# Nanobody mutations against a DUF4160 domain-containing protein

The surface covered by the starting nanobody was a helical stretch and a neighbouring loop on a DUF4160 domain-containing protein from the PVC group. All structures and binding effects described here were computed, and none was measured.

Target sequence: MPKVACFQIPGLTCWFWSNDHEPPHFHVKRDGEWELRVKFLESVDQMFELVWGAEPKAKLLRKITQAVAENRMNLLAEWEANVNQ

Starting nanobody: DVQLVESGGGLVQPGGSLRLSCAASGRSFSRAELGWFRQAPGKAREFVVAISWTGKTNDAVSLEGRFTISRDNAKNTVYLQINSLRPEDTAVYYCASELLEYDPSRGRNVYIIYWGQGTLVTVSS

Numbering runs sequentially along each chain, without an antibody scheme. On the target's helical stretch, Met73 lay against binder Glu33, Phe37, Phe47, Ala96, Glu98 and Ile113, with the charged Glu70 and Arg72 nearby. The target's loop presented Leu41, Glu42 and Gln46 to the binder's CDR3. Each design was made from, and compared with, the best design so far, called the template.

Design 1. Taken on its own, the E33Y/R108G pair appeared binding-neutral in the prediction. In CDR1, Glu33 had touched target Met73 and hydrogen-bonded to its backbone; tyrosine rested on target Ala69 instead. Glycine removed CDR3 Arg108's salt bridge to target Glu42 and its contact with Gln46. New hydrogen bonds, from binder Asn58 to target Asn71 and between the backbones of binder Asn109 and target Ser43, may have compensated. The template was unchanged.

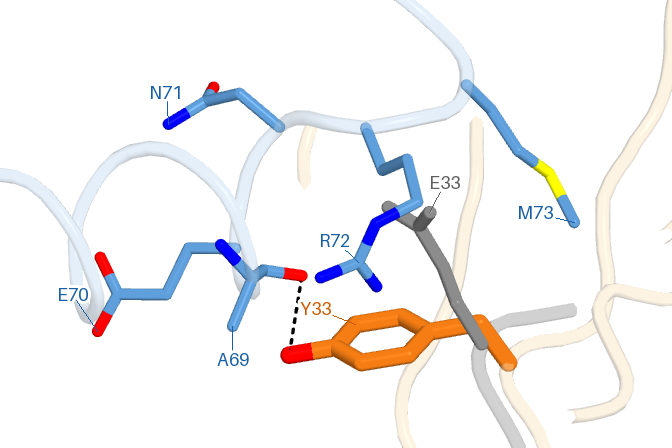
E33Y near target Ala69 and Met73, with the old side chain gray, the new one orange and target residues blue. These views use one predicted model apiece and draw its polar contacts as dashes; a bond that most other predictions lack is treated as absent in the text.

Design 2. The E98D/Y111G variant's predicted affinity sank far below the template's. Both positions lay in CDR3. Glu98 had formed a salt bridge with target Arg72, while Tyr111 had covered target Leu41, Glu42 and Arg72 and made a backbone hydrogen bond with Leu41. Aspartate shortened the acid's reach and glycine removed the ring. No reliable binding arrangement emerged, and the pair was dropped.

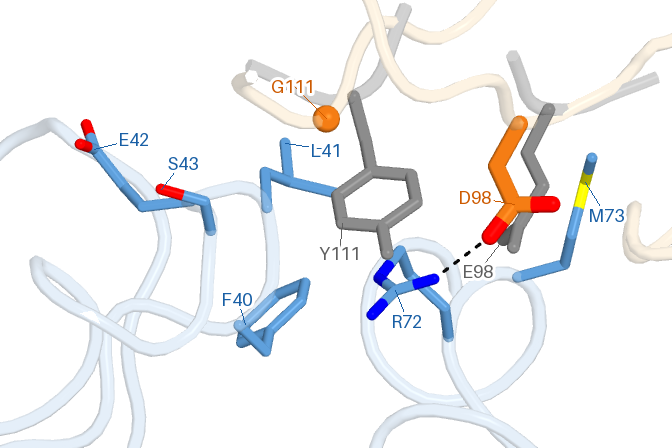
Y111G and E98D with target Leu41, Glu42, Arg72 and Met73.

Design 3. All told, N58G/Y111A was predicted to bind far more weakly. Asn58, in CDR2, had hydrogen-bonded to target Asn74 and the Glu70 backbone, which glycine had no side chain to do. Alanine was probably too small to replace the Tyr111 ring. The variant could not be placed with confidence and was discarded.

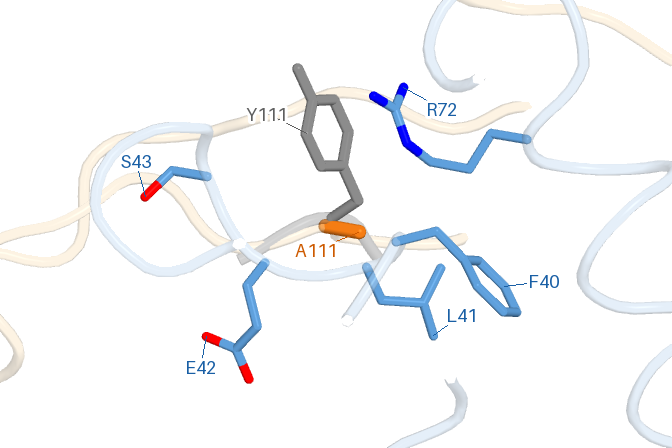
Y111A, overlaid on the template's pose, near target Leu41, Glu42 and Arg72.

Design 4. N58L/A96D appeared to disfavor binding strongly in the model. Leucine resembled Asn58 in size but lacked its hydrogen-bonding amide. Aspartate put a charge where CDR3 Ala96 had touched the nonpolar target Met73. Either could have been costly, but the modelled complex was too uncertain to tell. Neither was kept.

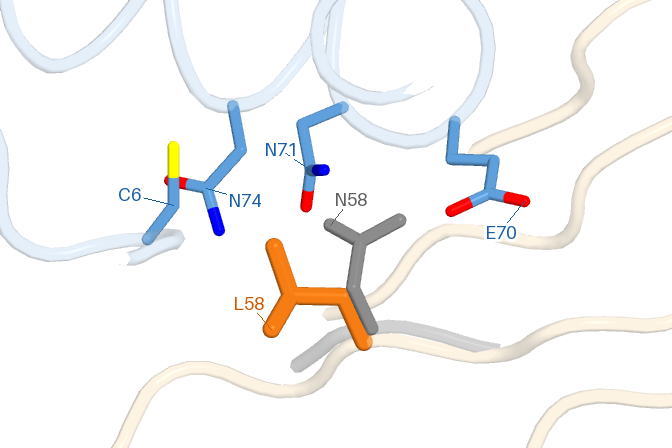
N58L, overlaid on the template's pose, near target Glu70, Asn71 and Asn74.

Design 5. With E33S/N109P, predicted affinity rose above the template's. Serine gave up Glu33's hydrogen bond and only grazed target Met73. In CDR3, Asn109 had brushed target Ser43, and proline brushed both Glu42 and Ser43. These faint contacts did not explain the gain, although removing an acid beside Met73 or stiffening the loop might have helped. This design became the template.

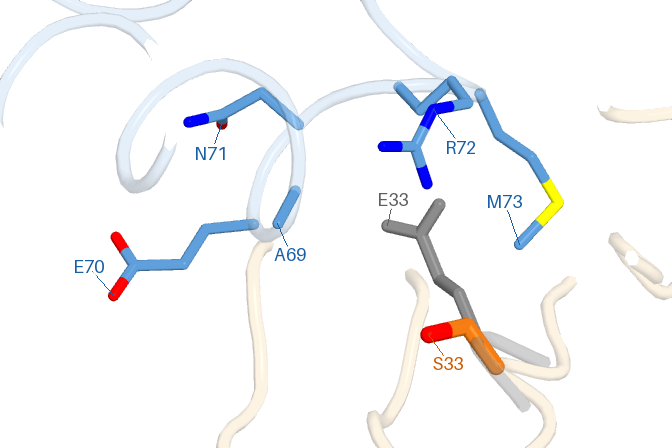
E33S beside the target stretch from Ala69 to Met73.

Design 6. Overall, L34Q/R106Q was expected to bind more weakly. CDR1 position 34 was at the fringe of target Met73 as either leucine or glutamine. In CDR3, neutral glutamine could not maintain Arg106's salt bridge with target Glu42, a plausible cause of the decline. Framework Phe47 also lost its contact with Met73. The template stood.

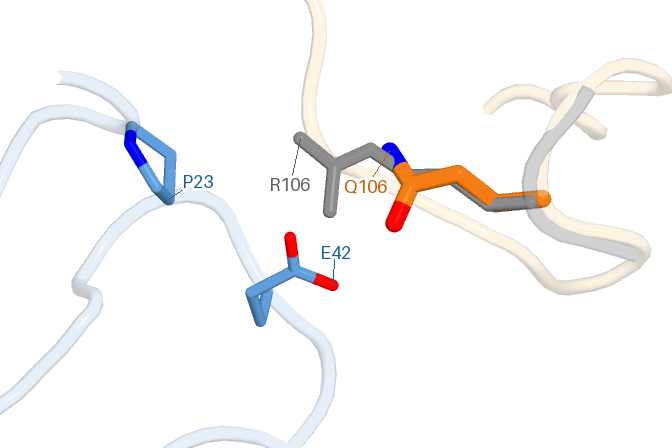
R106Q with target Pro23 and Glu42.

Design 7. As a pair, L34V/R106L likewise appeared to disfavor binding in the prediction. Valine remained marginal to target Met73, and the nonpolar Leu106 offered target Glu42 no charge partner. Binder Phe47 again came away from Met73. Since both designs also changed position 34, the lost salt bridge remained only a suspect. The pair was set aside.

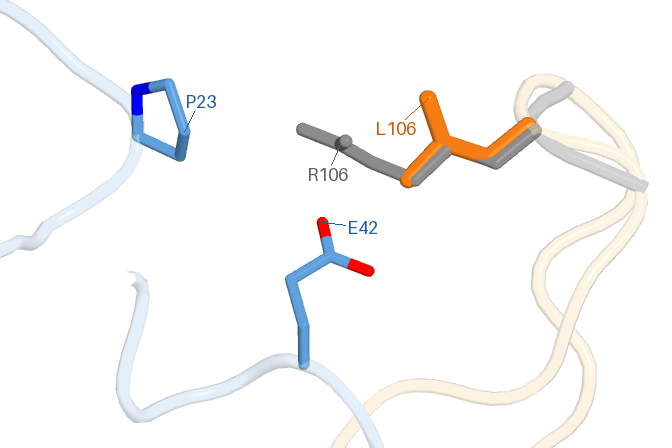
R106L with target Pro23 and Glu42.

Design 8. The computed affinity of E98M/Y111S fell far below the template's. Methionine had roughly the length of Glu98 but no charge for target Arg72, and serine lacked the broad face that Tyr111 had laid over the target's loop. No dependable complex was obtained, and neither mutation went forward.

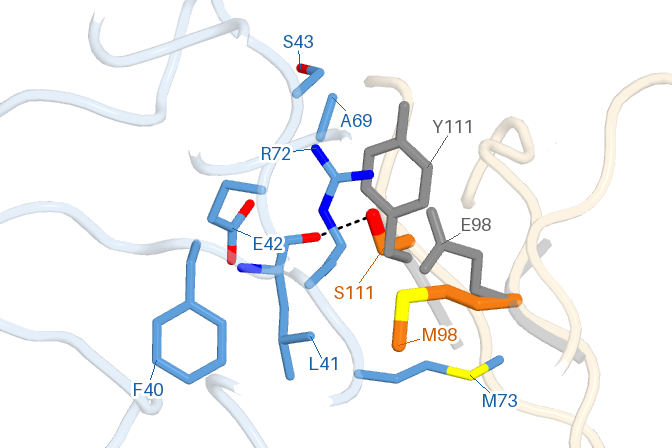
Y111S and E98M with target Leu41, Glu42, Arg72 and Met73.

Design 9. On balance, L34F/I113M was predicted to bind about as well as the template. Phe34 hardly reached target Met73. In CDR3, methionine settled against target Met73 and Leu76, which Ile113 had only skimmed in this template, and binder Glu98 regained contact with Met73. The closer packing brought no clear net benefit, so the template stayed.

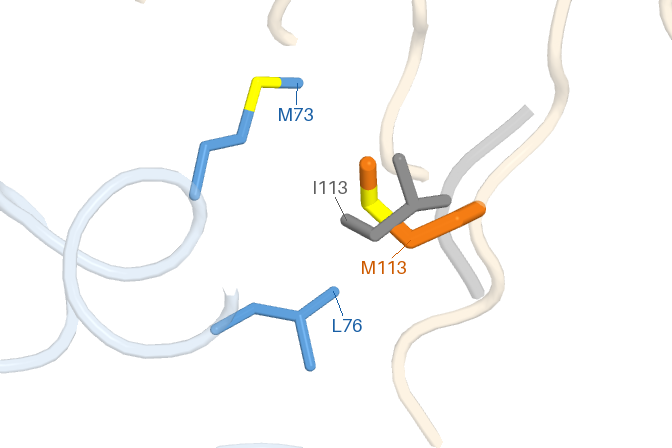
I113M with target Met73 and Leu76.

Design 10. Taken together, S33R/I113F appeared to favor binding in the model. Unlike serine, Arg33 lay along target Met73 and hydrogen-bonded to the Ala69 backbone. Phe113 extended isoleucine's light touch into packing across target Leu41, Arg72, Met73 and Leu76, a largely nonpolar patch suited to a ring. The framework also engaged: binder Phe37 met target Ala77, binder Ala44 met target Ala81, and binder Arg45 formed a salt bridge with target Glu80. Binder Lys56 stopped packing against target Glu70. Neither mutation could be credited alone, and both entered the new template.

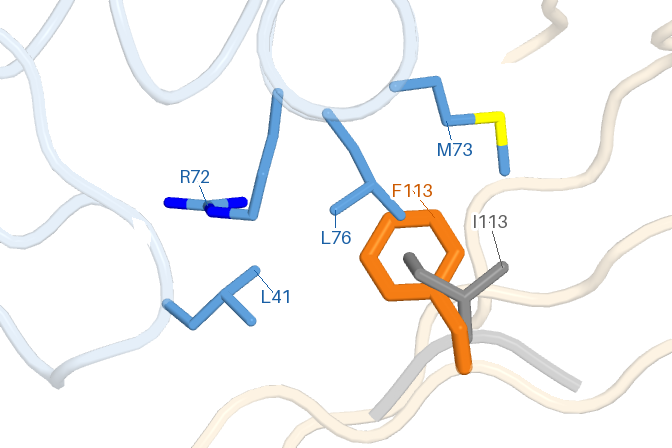
I113F with target Leu41, Arg72, Met73 and Leu76.

Design 11. For G35S/V110I, predicted affinity dropped below the template's. Before and after, CDR1 position 35 just reached target Met73, and CDR3 position 110 just reached target Leu41 and Glu42. However, binder Arg33 moved from Met73 to target Glu70, binder Ala96 closed on Met73, and the framework contacts with target Ala77 and Ala81 disappeared. The added bulk may have nudged the binder out of position. The pair was not retained.

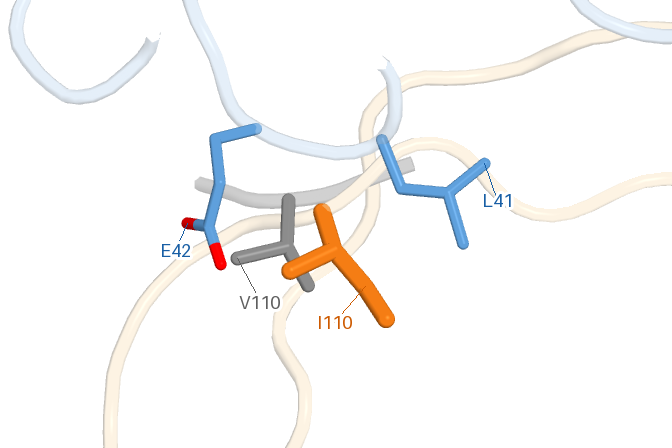
V110I with target Leu41 and Glu42.

Design 12. All told, R33N/D103S was expected to bind much as the template did. Asparagine lost Arg33's hydrogen bond to target Ala69 and most of its contact with Met73. CDR3 position 103 had no lasting contact in either form. Arg33's contacts therefore seemed dispensable, unless Ser103 offset their loss. The template kept Arg33 and Asp103.

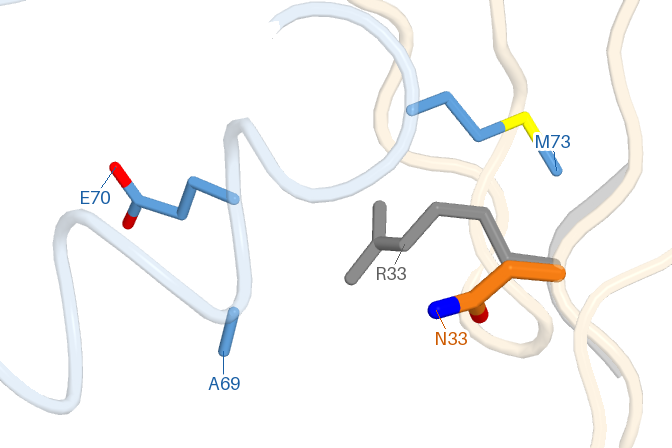
R33N with target Ala69, Glu70 and Met73.

Design 13. In the prediction, Y111F/F113N appeared to disfavor binding heavily. Phenylalanine kept the ring at 111 and removed only its hydroxyl, whereas asparagine replaced the ring on target Met73 and Leu76 with a small polar group. The second change looked the harsher, but they were not tested apart. The variant found no convincing placement and was dropped.

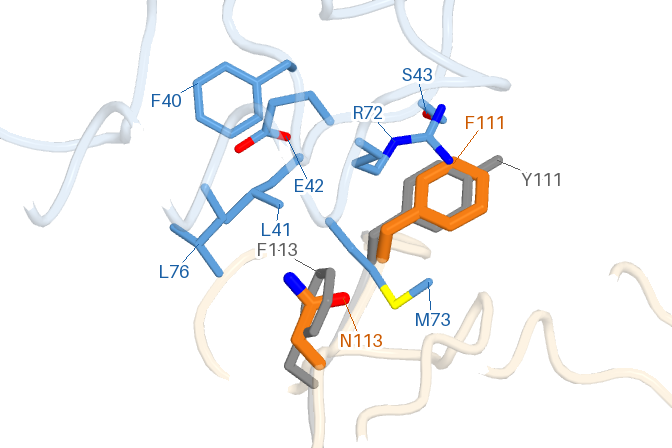
Y111F and F113N with target Leu41, Arg72, Met73 and Leu76.

Design 14. The G35D/Y111R variant's modelled affinity ended far below the template's. Aspartate added bulk and charge close to target Met73. Arginine replaced Tyr111's ring with a positive side chain that could suit target Glu42 but might repel Arg72. With no trustworthy complex to inspect, these remained guesses, and the template was kept.

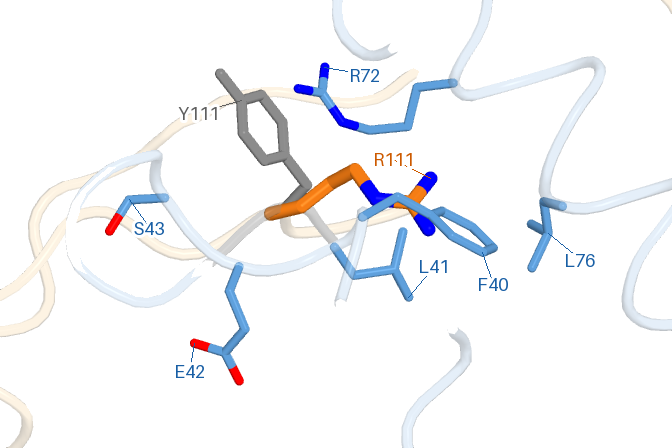
Y111R, overlaid on the template's pose, near target Leu41, Glu42 and Arg72.

Design 15. Altogether, G35H/N58L was predicted to bind far more weakly. Histidine brought a ring to the edge of target Met73, where there had been no side chain. Leucine removed the amide through which Asn58 had by then been bonding to target Asn71 and the Glu70 backbone. The binder's position became uncertain, and both mutations were discarded.

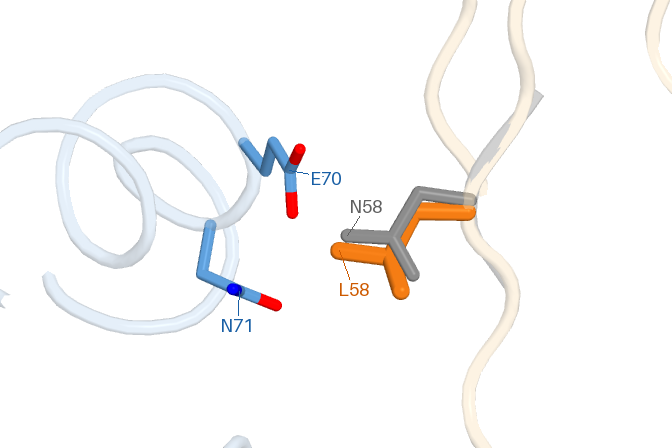
N58L, overlaid on the template's pose, near target Glu70 and Asn71.

Design 16. Considered together, L34M/W53P appeared to favor binding in the computation. Methionine, like leucine, only skirted target Met73, and CDR2 position 53 had no consistent target contact as tryptophan or proline. The contacts offered no explanation, though an indirect effect on loop shape was possible. This design became the template.

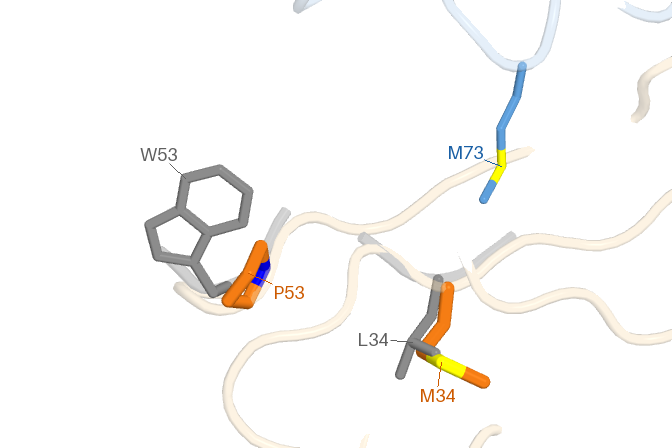
L34M and W53P with target Met73.

Design 17. Predicted affinity for R108T/Y111E sank far below the template's. Threonine removed Arg108's salt bridge to target Glu42, and glutamate put a negative charge beside that same acid in place of Tyr111's ring. No credible complex formed. Because Arg108 had been lost without net harm in design 1, Y111E was the likelier cause. Neither was adopted.

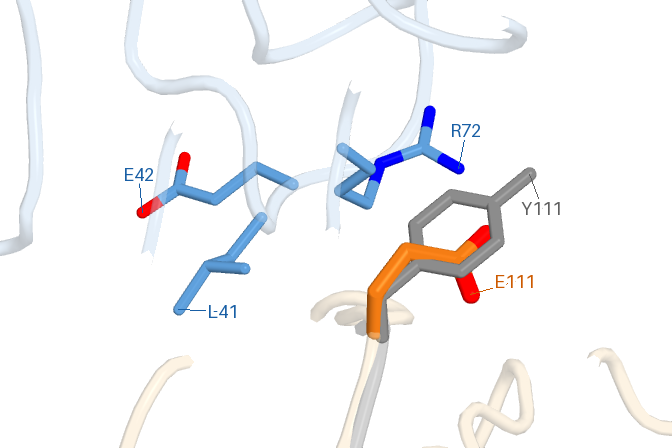
Y111E with target Leu41, Glu42 and Arg72.

Design 18. Overall, G35E/R106K was computed to bind far more weakly. Lysine kept Arg106's charge, yet the salt bridge with target Glu42 was lost. Glu35 pressed on target Met73, which glycine had scarcely reached, and the binder shifted. Framework Trp115 met Met73, binder Arg33 left it, and the contacts with target Ala77 and Ala81 vanished. Crowding at position 35 may have driven the shift. The template stood.

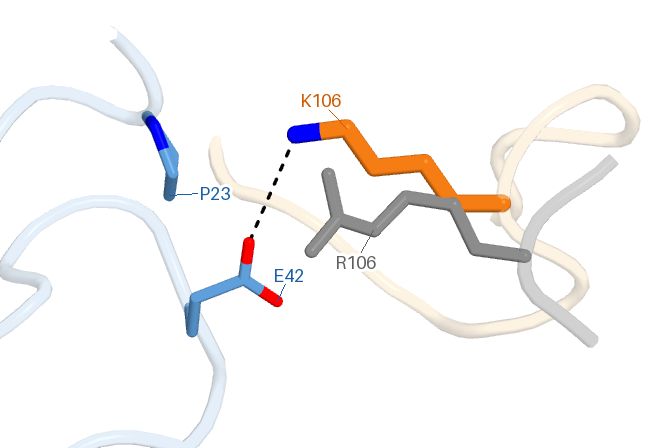
R106K with target Pro23 and Glu42.

Design 19. The A96Q/R106T pair appeared to disfavor binding strongly in the model. Glutamine placed a longer, polar side chain where Ala96 had sat just beside target Met73, and threonine lacked the reach and charge of Arg106 for target Glu42. The complex could not be modelled reliably, and the pair was dropped.

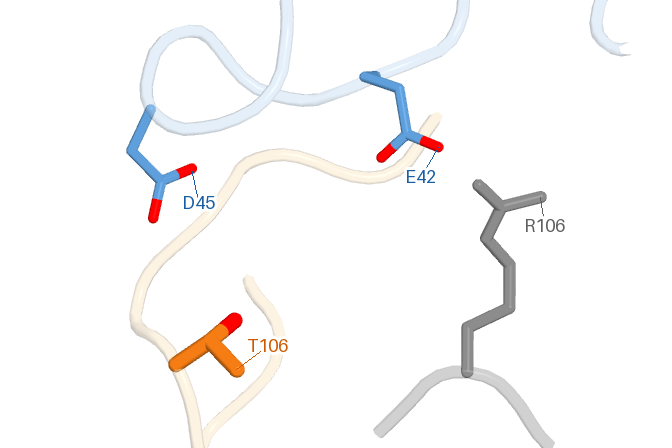
R106T, overlaid on the template's pose, near target Glu42 and Asp45.

The best design overall was design 16, which differed from the start by E33R/L34M/W53P/N109P/I113F. It was predicted to bind far better than the starting nanobody, with a confidently modelled interface.

Final nanobody: DVQLVESGGGLVQPGGSLRLSCAASGRSFSRARMGWFRQAPGKAREFVVAISPTGKTNDAVSLEGRFTISRDNAKNTVYLQINSLRPEDTAVYYCASELLEYDPSRGRPVYIFYWGQGTLVTVSS

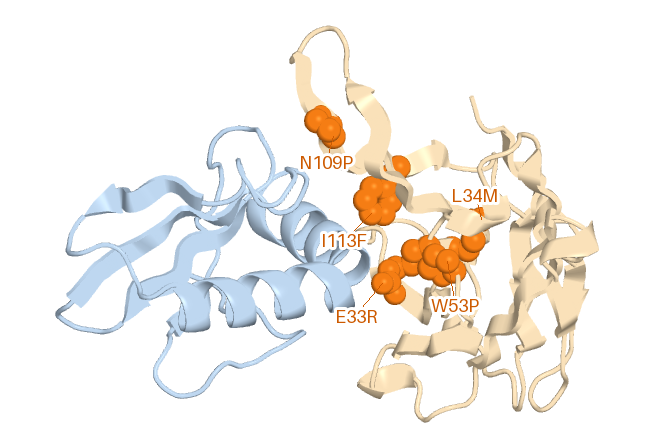
The final complex, with the target pale blue, the binder pale orange and side chains that differ from the start as orange spheres.

Against this target, the predictions favored broad nonpolar cover over the helical stretch. Binder Phe37, Phe47 and Phe113 surrounded target Met73, and Phe113 and Trp115 covered Leu76. Tyr111 lay across target Leu41, Glu42 and Arg72, and every design that replaced it fared far worse, although each carried a second mutation. Around this core, the favored partners were Glu98 for target Arg72, Arg106 and Arg108 for Glu42, Arg45 for Glu80, and the Asn58 amide for the Glu70 backbone. Arg106 seemed harder to spare than Arg108, while positions 33 and 34 accepted varied side chains. Met34, Pro53 and Pro109 came with predicted gains that their contacts did not explain.

The predictions argued against anything larger than glycine at 35, larger polar or charged residues at 96, loss of the amide at 58 or the arginine at 106, and small or charged replacements for the ring at 111. They favored keeping a large nonpolar side chain at 113.